Mutating a minibinder against a cupin domain

The starting design is a 77-residue minibinder against a cupin type-1 domain-containing protein from Ophiocordycipitaceae. All structures and outcomes here are computational predictions, and none has been tested experimentally.

Target: MSRPRLLGLALLLLCNLRLECTAMAASENKYTITAISAVNGKSVIECWELDAPCQASAAPGTSGAASTQLGPVGNVTHTVLAPNFDGGWHNAPAAQYVVFISGRAEITVPDWPEKLVVEGGENGIIIAADTADVSRRGHRTVYPSNVTTTALQLPFQDGQIPPHKVLYSGPCRKDRTC

Starting binder: MDYTDDELLKLHAKTKKEAAESPNEESFRAHAAVYLELAKRSAADGDEDDFEEFYGKALLYENGDASKDPNYPLDNI

This is the structural model for those sequences.
Amino acid sequence: MSRPRLLGLALLLLCNLRLECTAMAASENKYTITAISAVNGKSVIECWELDAPCQASAAPGTSGAASTQLGPVGNVTHTVLAPNFDGGWHNAPAAQYVVFISGRAEITVPDWPEKLVVEGGENGIIIAADTADVSRRGHRTVYPSNVTTTALQLPFQDGQIPPHKVLYSGPCRKDRTC
Amino acid sequence: MDYTDDELLKLHAKTKKEAAESPNEESFRAHAAVYLELAKRSAADGDEDDFEEFYGKALLYENGDASKDPNYPLDNI
């Protein structure tokens, strides 16, 4: 005997509800990053959430690892700062990722008494977007370390700052796991 | 100068680039004029640290001493 059409319709409705629930329950974890930005012509430190979902890699060699697409960049620069280098006050030369591989950077912005400390390694990535067209004075970076500080500068392609939300003022409070 | 703050910052970025790419008396004078206006606005806002920074840079470029600006020709990280 053929199965009742009402049972088949109920299964289709349940699959639609489960598909919508599964889609709504899909990971909303997005990449967070400390950024040097500008507000009213002055550099500020903010925690950004990029429109960049944290994903499990499907690529050979990294399958199952946390992976996030950070977007296109231009020419990458490798920069070496001598121990105790003082960069003084300056703007970001381009809107860019800065990845501190080793050493230590201490960054200050106007009218803010606290400093951003970036240790090279695991949490060494920030955005610097306080270019001269948006920030009067920029920020100050000092490298108060007995060791060389090394960094990569990855300017955003065509100066395009990644889509993001500002989560709050100040540096991101949690270590990034994605 | 009859610029908004946003227009002045865009002009600052423009003259910074021009001074680096075409280092001459005209480009330096234009960049110095922008720093002088930034200094004047900083003084009007009571921001003494910004005033001293910008006025000092205005004098460097006006006097042909651009090489004494640590951010010339390029800013650092």

The binder's helices sit against the target loop from A132 to R137, with binder L9, H12, A13 and F54 packing there. Binder D5 and D45 form salt bridges with target R136, D47 with target K42, and D50 with target R137. The binder's tail, from N71 to the terminal I77, runs past target H90 and ends among the strands bearing F100 and Q153. Each candidate is made from and compared with the template, the best design so far.

The first candidate carries D47->G and D50->L, replacing the acids paired with target K42 and R137. Predicted binding is greatly reduced, and the template stays. The model cannot place this binder with confidence. Losing both charges beside a basic patch is a plausible cause, though glycine may also loosen the loop.

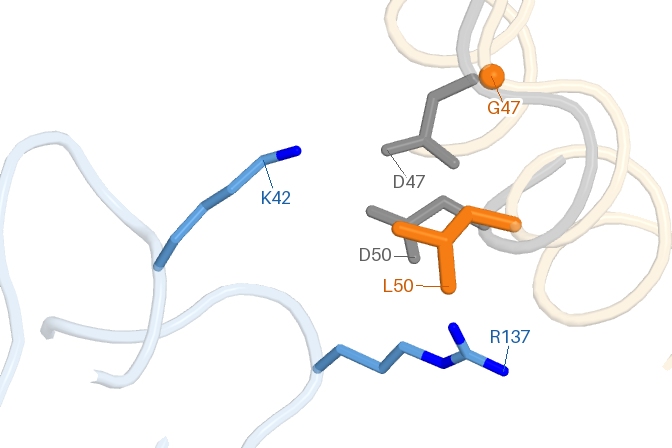
D47->G and D50->L laid onto the earlier pose near target K42 and R137, with old side chains gray, new ones orange and target residues blue. Dashes in these pictures mark polar contacts in a single prediction; some don't hold up in repeat predictions, and the text doesn't count them.

Next come N24->S, in a loop with no lasting target contact, and D47->E, at the salt bridge to target K42. Predicted binding is improved, and both mutations enter the template. E47 keeps the bridge and S24 stays off the interface, while binder L9 gains target S135. Glutamate's extra reach may help, but the contacts do not clearly explain the gain.

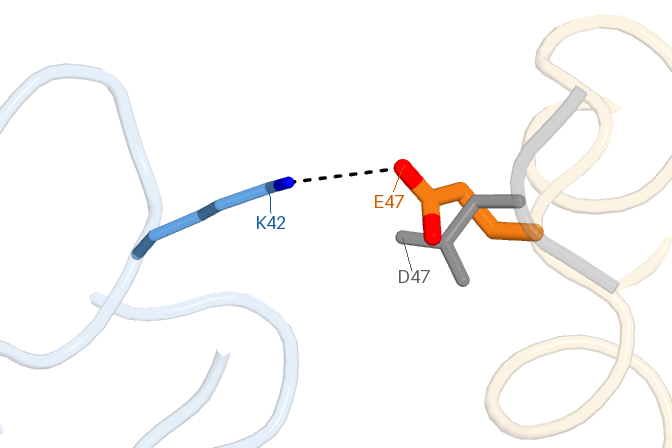
D47->E beside target K42.

D45->L replaces a helix 2 acid paired with target R136, and D75->F a tail acid lying against target H90, N91 and P93. The modelled interaction gets much stronger, so this becomes the template. L45 has no stable contact, and the F75 backbone hydrogen-bonds to target Q153. Binder H12 gains a hydrogen bond to the target A132 backbone, and binder L38 and E53 settle against target R136 and W89. The gain may come from this broader reseating, which cannot be assigned to either mutation alone.

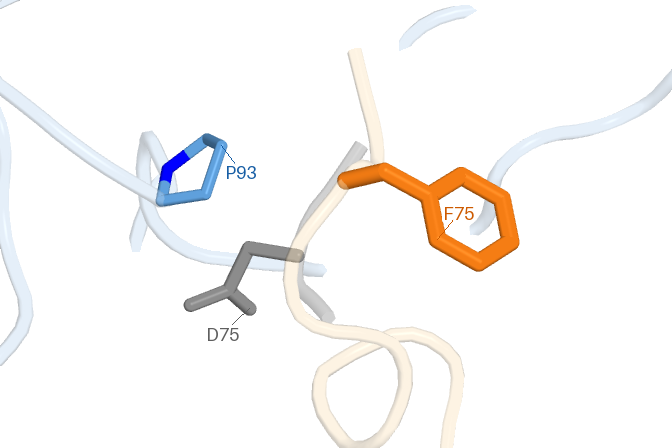
D75->F near target P93, with the old binder laid onto the new pose.

N71->H changes a tail residue that rests on target H90 and hydrogen-bonds to target N91. With it, I77->A shortens the side chain lying against target V98 and Q153. The pair is expected to reduce affinity sharply and is dropped. H71 loses the bond to the N91 side chain, and A77 trades its packing partners for target F100. Alanine probably underfills this largely hydrophobic pocket, although histidine may share the blame.

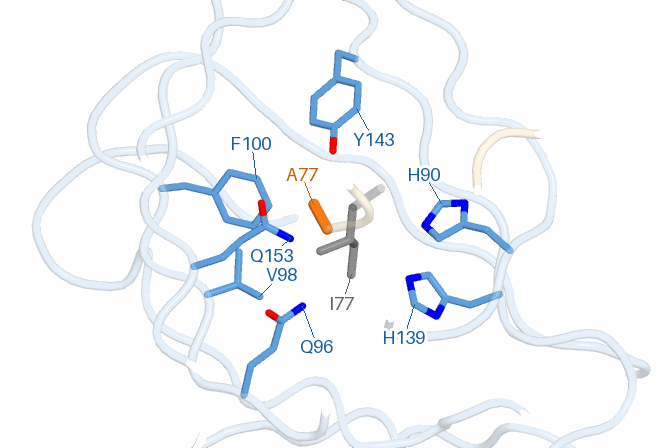
I77->A among target H90, V98, F100 and Q153.

L74->H alters a residue that grazes target P93, and N76->Y one that meets target H90 and the G87 backbone. Predicted binding is essentially unchanged, so the template stands. Neither new residue holds a contact, suggesting that these side chains contribute little.

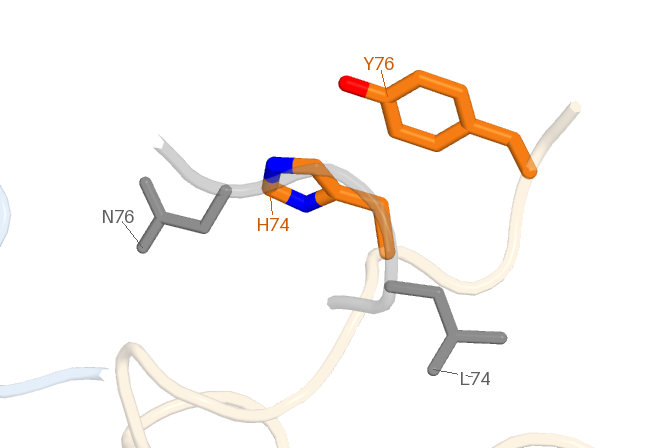
L74->H and N76->Y, with the old binder laid onto the new pose and no target residue near enough to draw.

N76->L and I77->L change the end of the tail, which touches target G87, H90, V98 and Q153. The modelled interaction holds about level, and neither is kept. L76 still lies on target H90, while L77 meets target F100 and Q153 and bonds to H90 through its backbone. A similarly sized aliphatic residue seems to serve the pocket equally well.

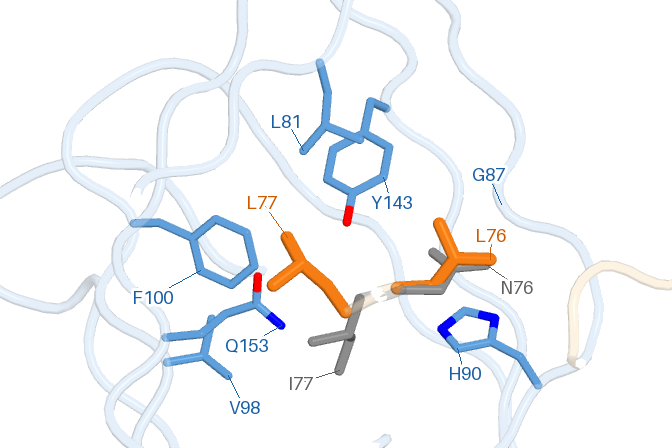
N76->L and I77->L near target G87, H90, F100 and Q153.

F54->L trims a helix 3 residue lying against target R136 and R137, while P73->S changes a tail position without a persistent contact. Together they are expected to enhance affinity, and both are carried forward. L54 keeps both arginine contacts, S73 makes none, and binder D50 gains a salt bridge to target K42, though it also nears target D111. A smaller residue at 54 may let the helix settle, or removing proline may relax the tail.

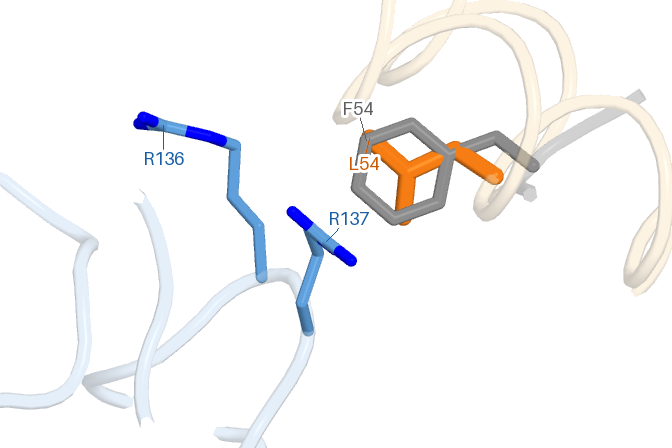
F54->L against target R136 and R137.

E53->F replaces a residue resting on target W89 and R137. Its partner, I77->M, changes one that now packs against target T79, V98, F100 and Q153, with backbone bonds to H90, H139 and T141. Predicted binding hardly moves, and the template is retained. F53 keeps both neighbours, while M77 preserves the backbone bonds and exchanges target V98 for Y143 and A151. Flexible methionine appears to be an equivalent filling.

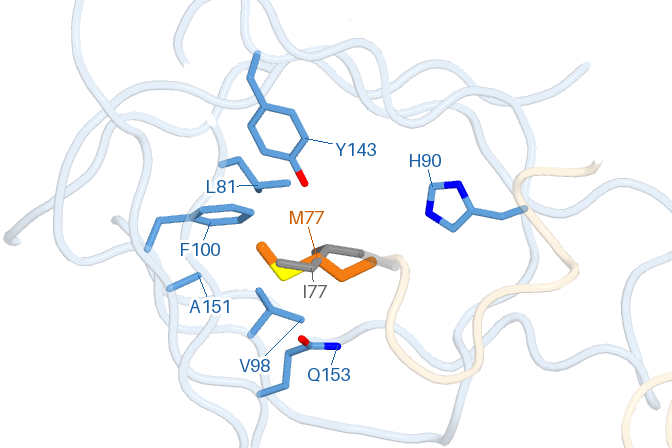
I77->M among target V98, F100, Y143, A151 and Q153.

S42->I enlarges a binder helix 2 residue at the edge of target R136, and E53->Q neutralizes the one beside target W89 and R137. The modelled interaction gets weaker, so both are discarded. I42 packs against R136, which loses its salt bridges to binder E47 and D50, and Q53 leaves W89. Isoleucine may displace the arginine. Lost charge at 53 is a less likely cause, since phenylalanine was tolerated.

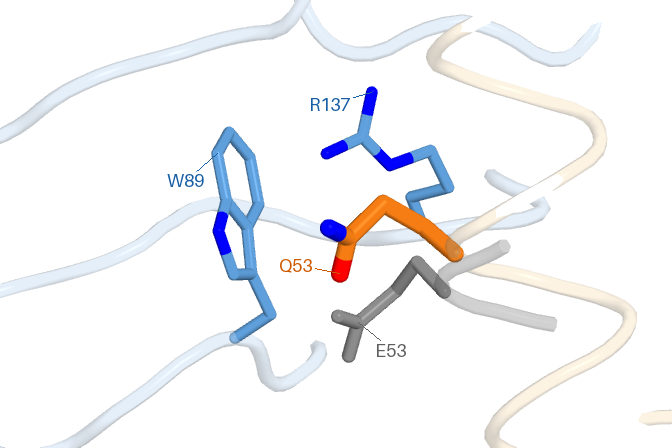
E53->Q near target W89 and R137.

Y35->D changes a helix 2 residue that brushes target R136, and I77->F puts a ring in the pocket around target V98 and F100. Predicted binding is reduced, leaving the template in place. D35 finds no partner. F77 adds target L81, P93 and A151 but loses the backbone bond to T141. The ring may be too bulky to seat the terminus well, or losing tyrosine may unsettle the helices.

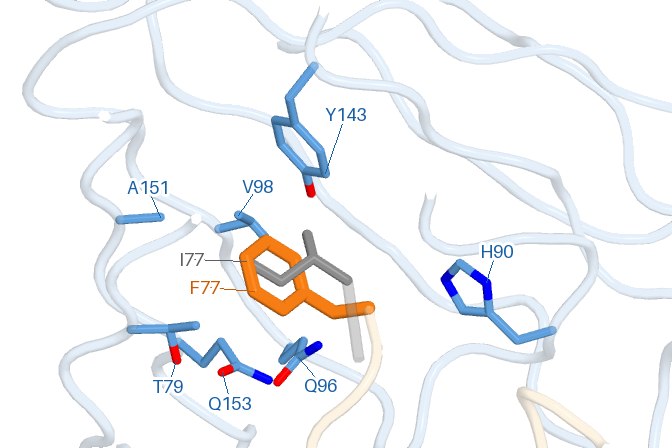
I77->F among target T79, V98, A151 and Q153.

E47->S removes an acid now bridging target K42 and R136, and N71->T shortens the residue hydrogen-bonded to target N91. This candidate is expected to reduce affinity and is set aside. S47 has no lasting contact, T71 retains only target H90, and binder D50 loses its bridges to K42 and R136. Either the missing N91 bonds or the thinner charge network could be responsible.

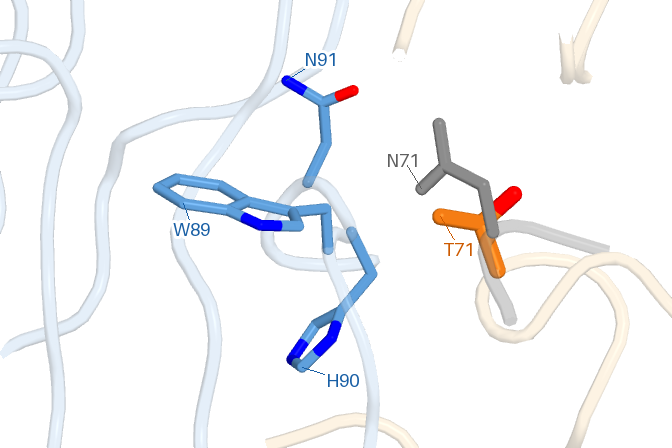
N71->T beside target W89, H90 and N91.

In helix 1, K10->Y changes a residue that skims target D133, and A13->M one that sits on target A132 and D133. Predicted binding is about the same, and the template stays. Y10 remains peripheral, and M13 also reaches target T131. This edge seems to have room for bulk without rewarding it.

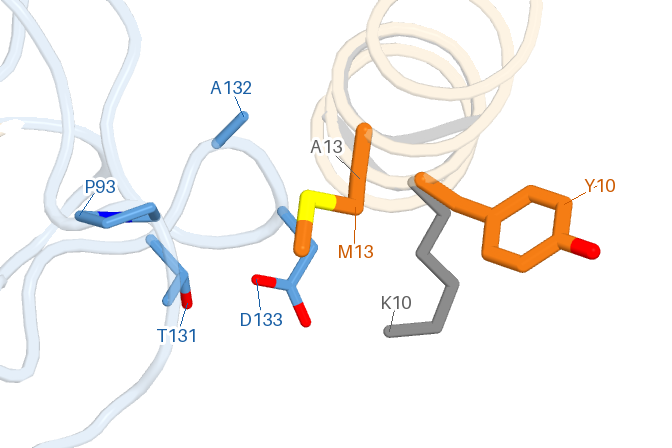
K10->Y and A13->M near target T131, A132 and D133.

L54->A cuts back the side chain against target R136 and R137, and L74->V the one just reaching target P93. The modelled interaction shows no real change, and neither is adopted. A54 loses both arginines, while V74 stays marginal. Packing at 54 therefore looks dispensable.

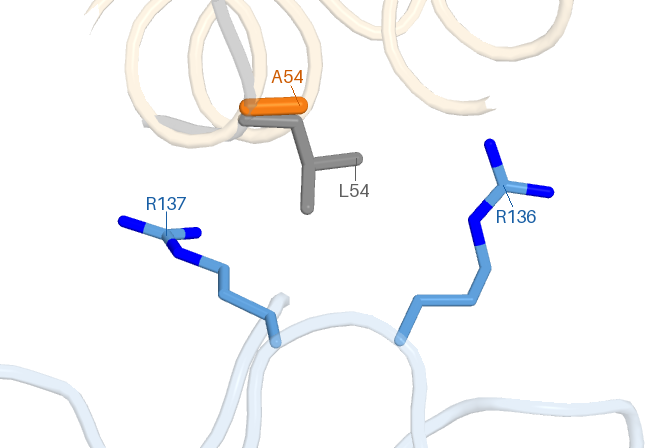
L54->A near target R136 and R137.

F75->M replaces a ring in light contact with target T77, T79 and Q153, and I77->V shrinks the pocket residue. Expected affinity stays level, as does the template. M75 holds no contact, while V77 keeps all of isoleucine's partners. Valine appears large enough, and the ring at 75 seems optional.

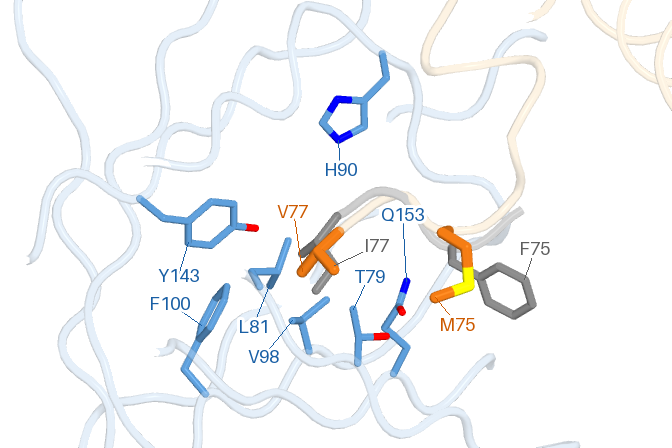
F75->M and I77->V near target T79, V98, F100 and Q153.

L54->W adds bulk against target R136 and R137, and N71->Q lengthens the amide bonded to target N91. Predicted binding is greatly reduced, and the pair is rejected. Both residues keep their partners, but binder E47 and D50 lose target K42, and E47 also loses R136. Tryptophan may push the acids away from the basic patch, though a shift caused by glutamine cannot be excluded.

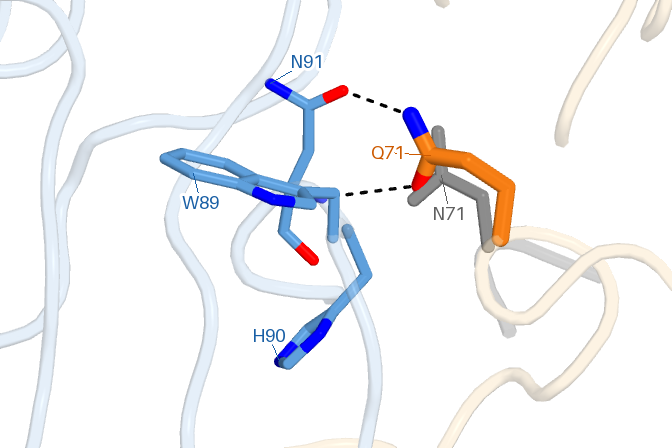
N71->Q beside target W89, H90 and N91.

E47->R reverses the charge facing target K42 and R136, while E53->D shortens the acid on target W89 and R137. The modelled interaction is roughly unchanged, so the template holds. R47 sits near the like charges but pairs with target D111, and D53 leaves W89 and forms a salt bridge with R137. These new pairings may offset the losses, so an acid at 47 does not look essential.

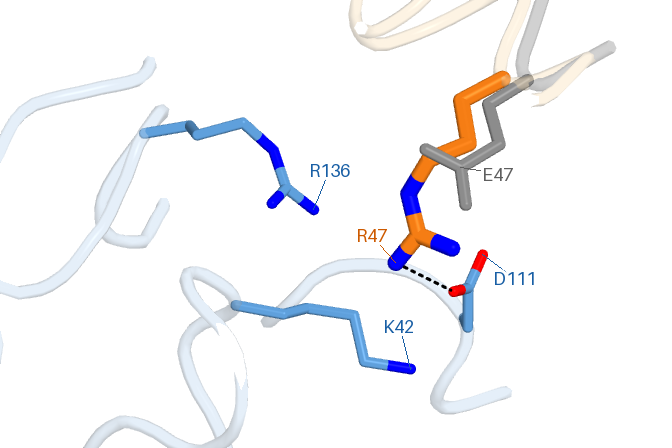
E47->R among target K42, D111 and R136.

N71->W replaces the amide at target H90 and N91, and L74->N the leucine fringing target P93. Predicted binding is reduced, and neither is kept. W71 touches only H90, and N74 has no steady partner. Because other changes at 74 were tolerated, the lost N91 hydrogen bonds are the likelier cause.

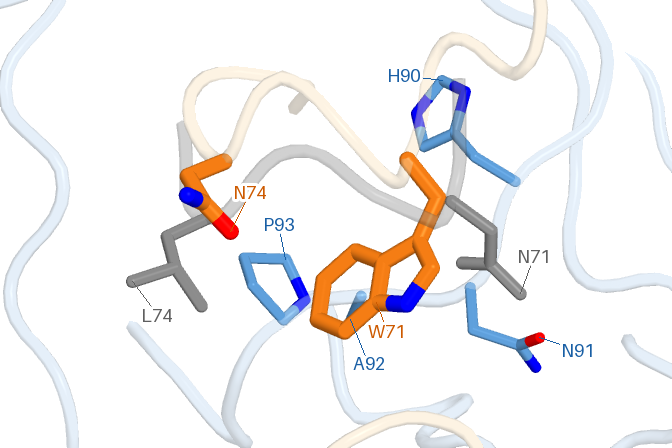
N71->W and L74->N near target H90, N91 and P93.

E47->D shortens the acid bridging target K42 and R136, and F75->L replaces the ring skirting target T77, T79 and Q153. Expected affinity is little changed, and the template remains. D47 keeps K42, loses R136 and approaches target D111, while the L75 backbone bonds to Q153. New hydrogen bonds from binder L38 and S42 to R136 may compensate.

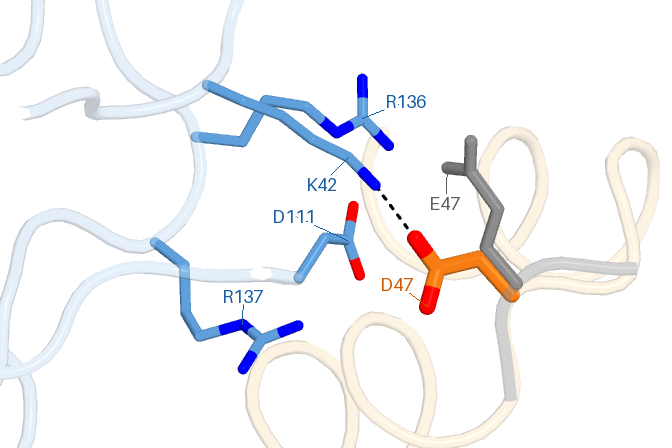
E47->D among target K42, D111, R136 and R137.

The best design overall is the template completed by F54->L and P73->S, which also carries N24->S, D47->E, D45->L and D75->F. Its interface is confidently modelled, and its predicted binding is much stronger than at the start.

Final binder: MDYTDDELLKLHAKTKKEAAESPSEESFRAHAAVYLELAKRSAALGEEDDFEELYGKALLYENGDASKDPNYSLFNI

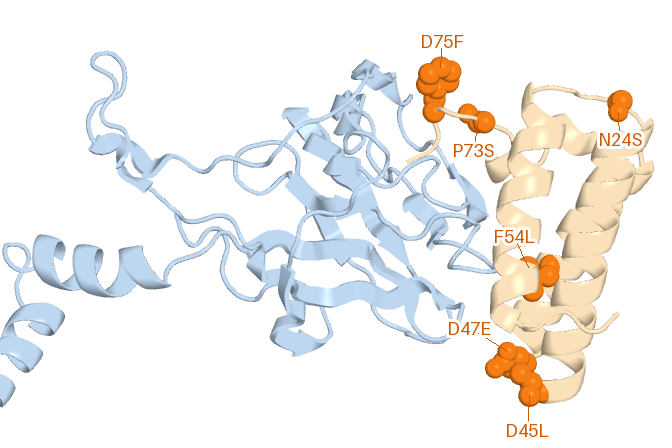
The final complex, with the target pale blue, the binder pale orange and side chains that differ from the start as orange spheres.

The predictions favor a binder that holds both the target's basic patch and its pocket among the strands, although paired mutations leave individual contributions uncertain. Binder D50, supported by a more adaptable position 47, supplies negative charge to target K42, R136 and R137, while binder L9, H12 and A13 cover the adjoining loop. In the tail, asparagine is favored at 71 for its hydrogen bonds to target N91, as every candidate replacing it fares worse. Position 77 suits isoleucine, valine, leucine or methionine against target F100 and its neighbours, with the backbone bonded to target H90, H139 and T141.

Leucine or alanine is enough at binder position 54, and 74 to 76 are permissive, with hydrophobic residues at 75 in the better designs. The predictions argue against removing the acids at 47 and 50 together, crowding target R136 with isoleucine at 42 or tryptophan at 54, and ending the chain with alanine or phenylalanine.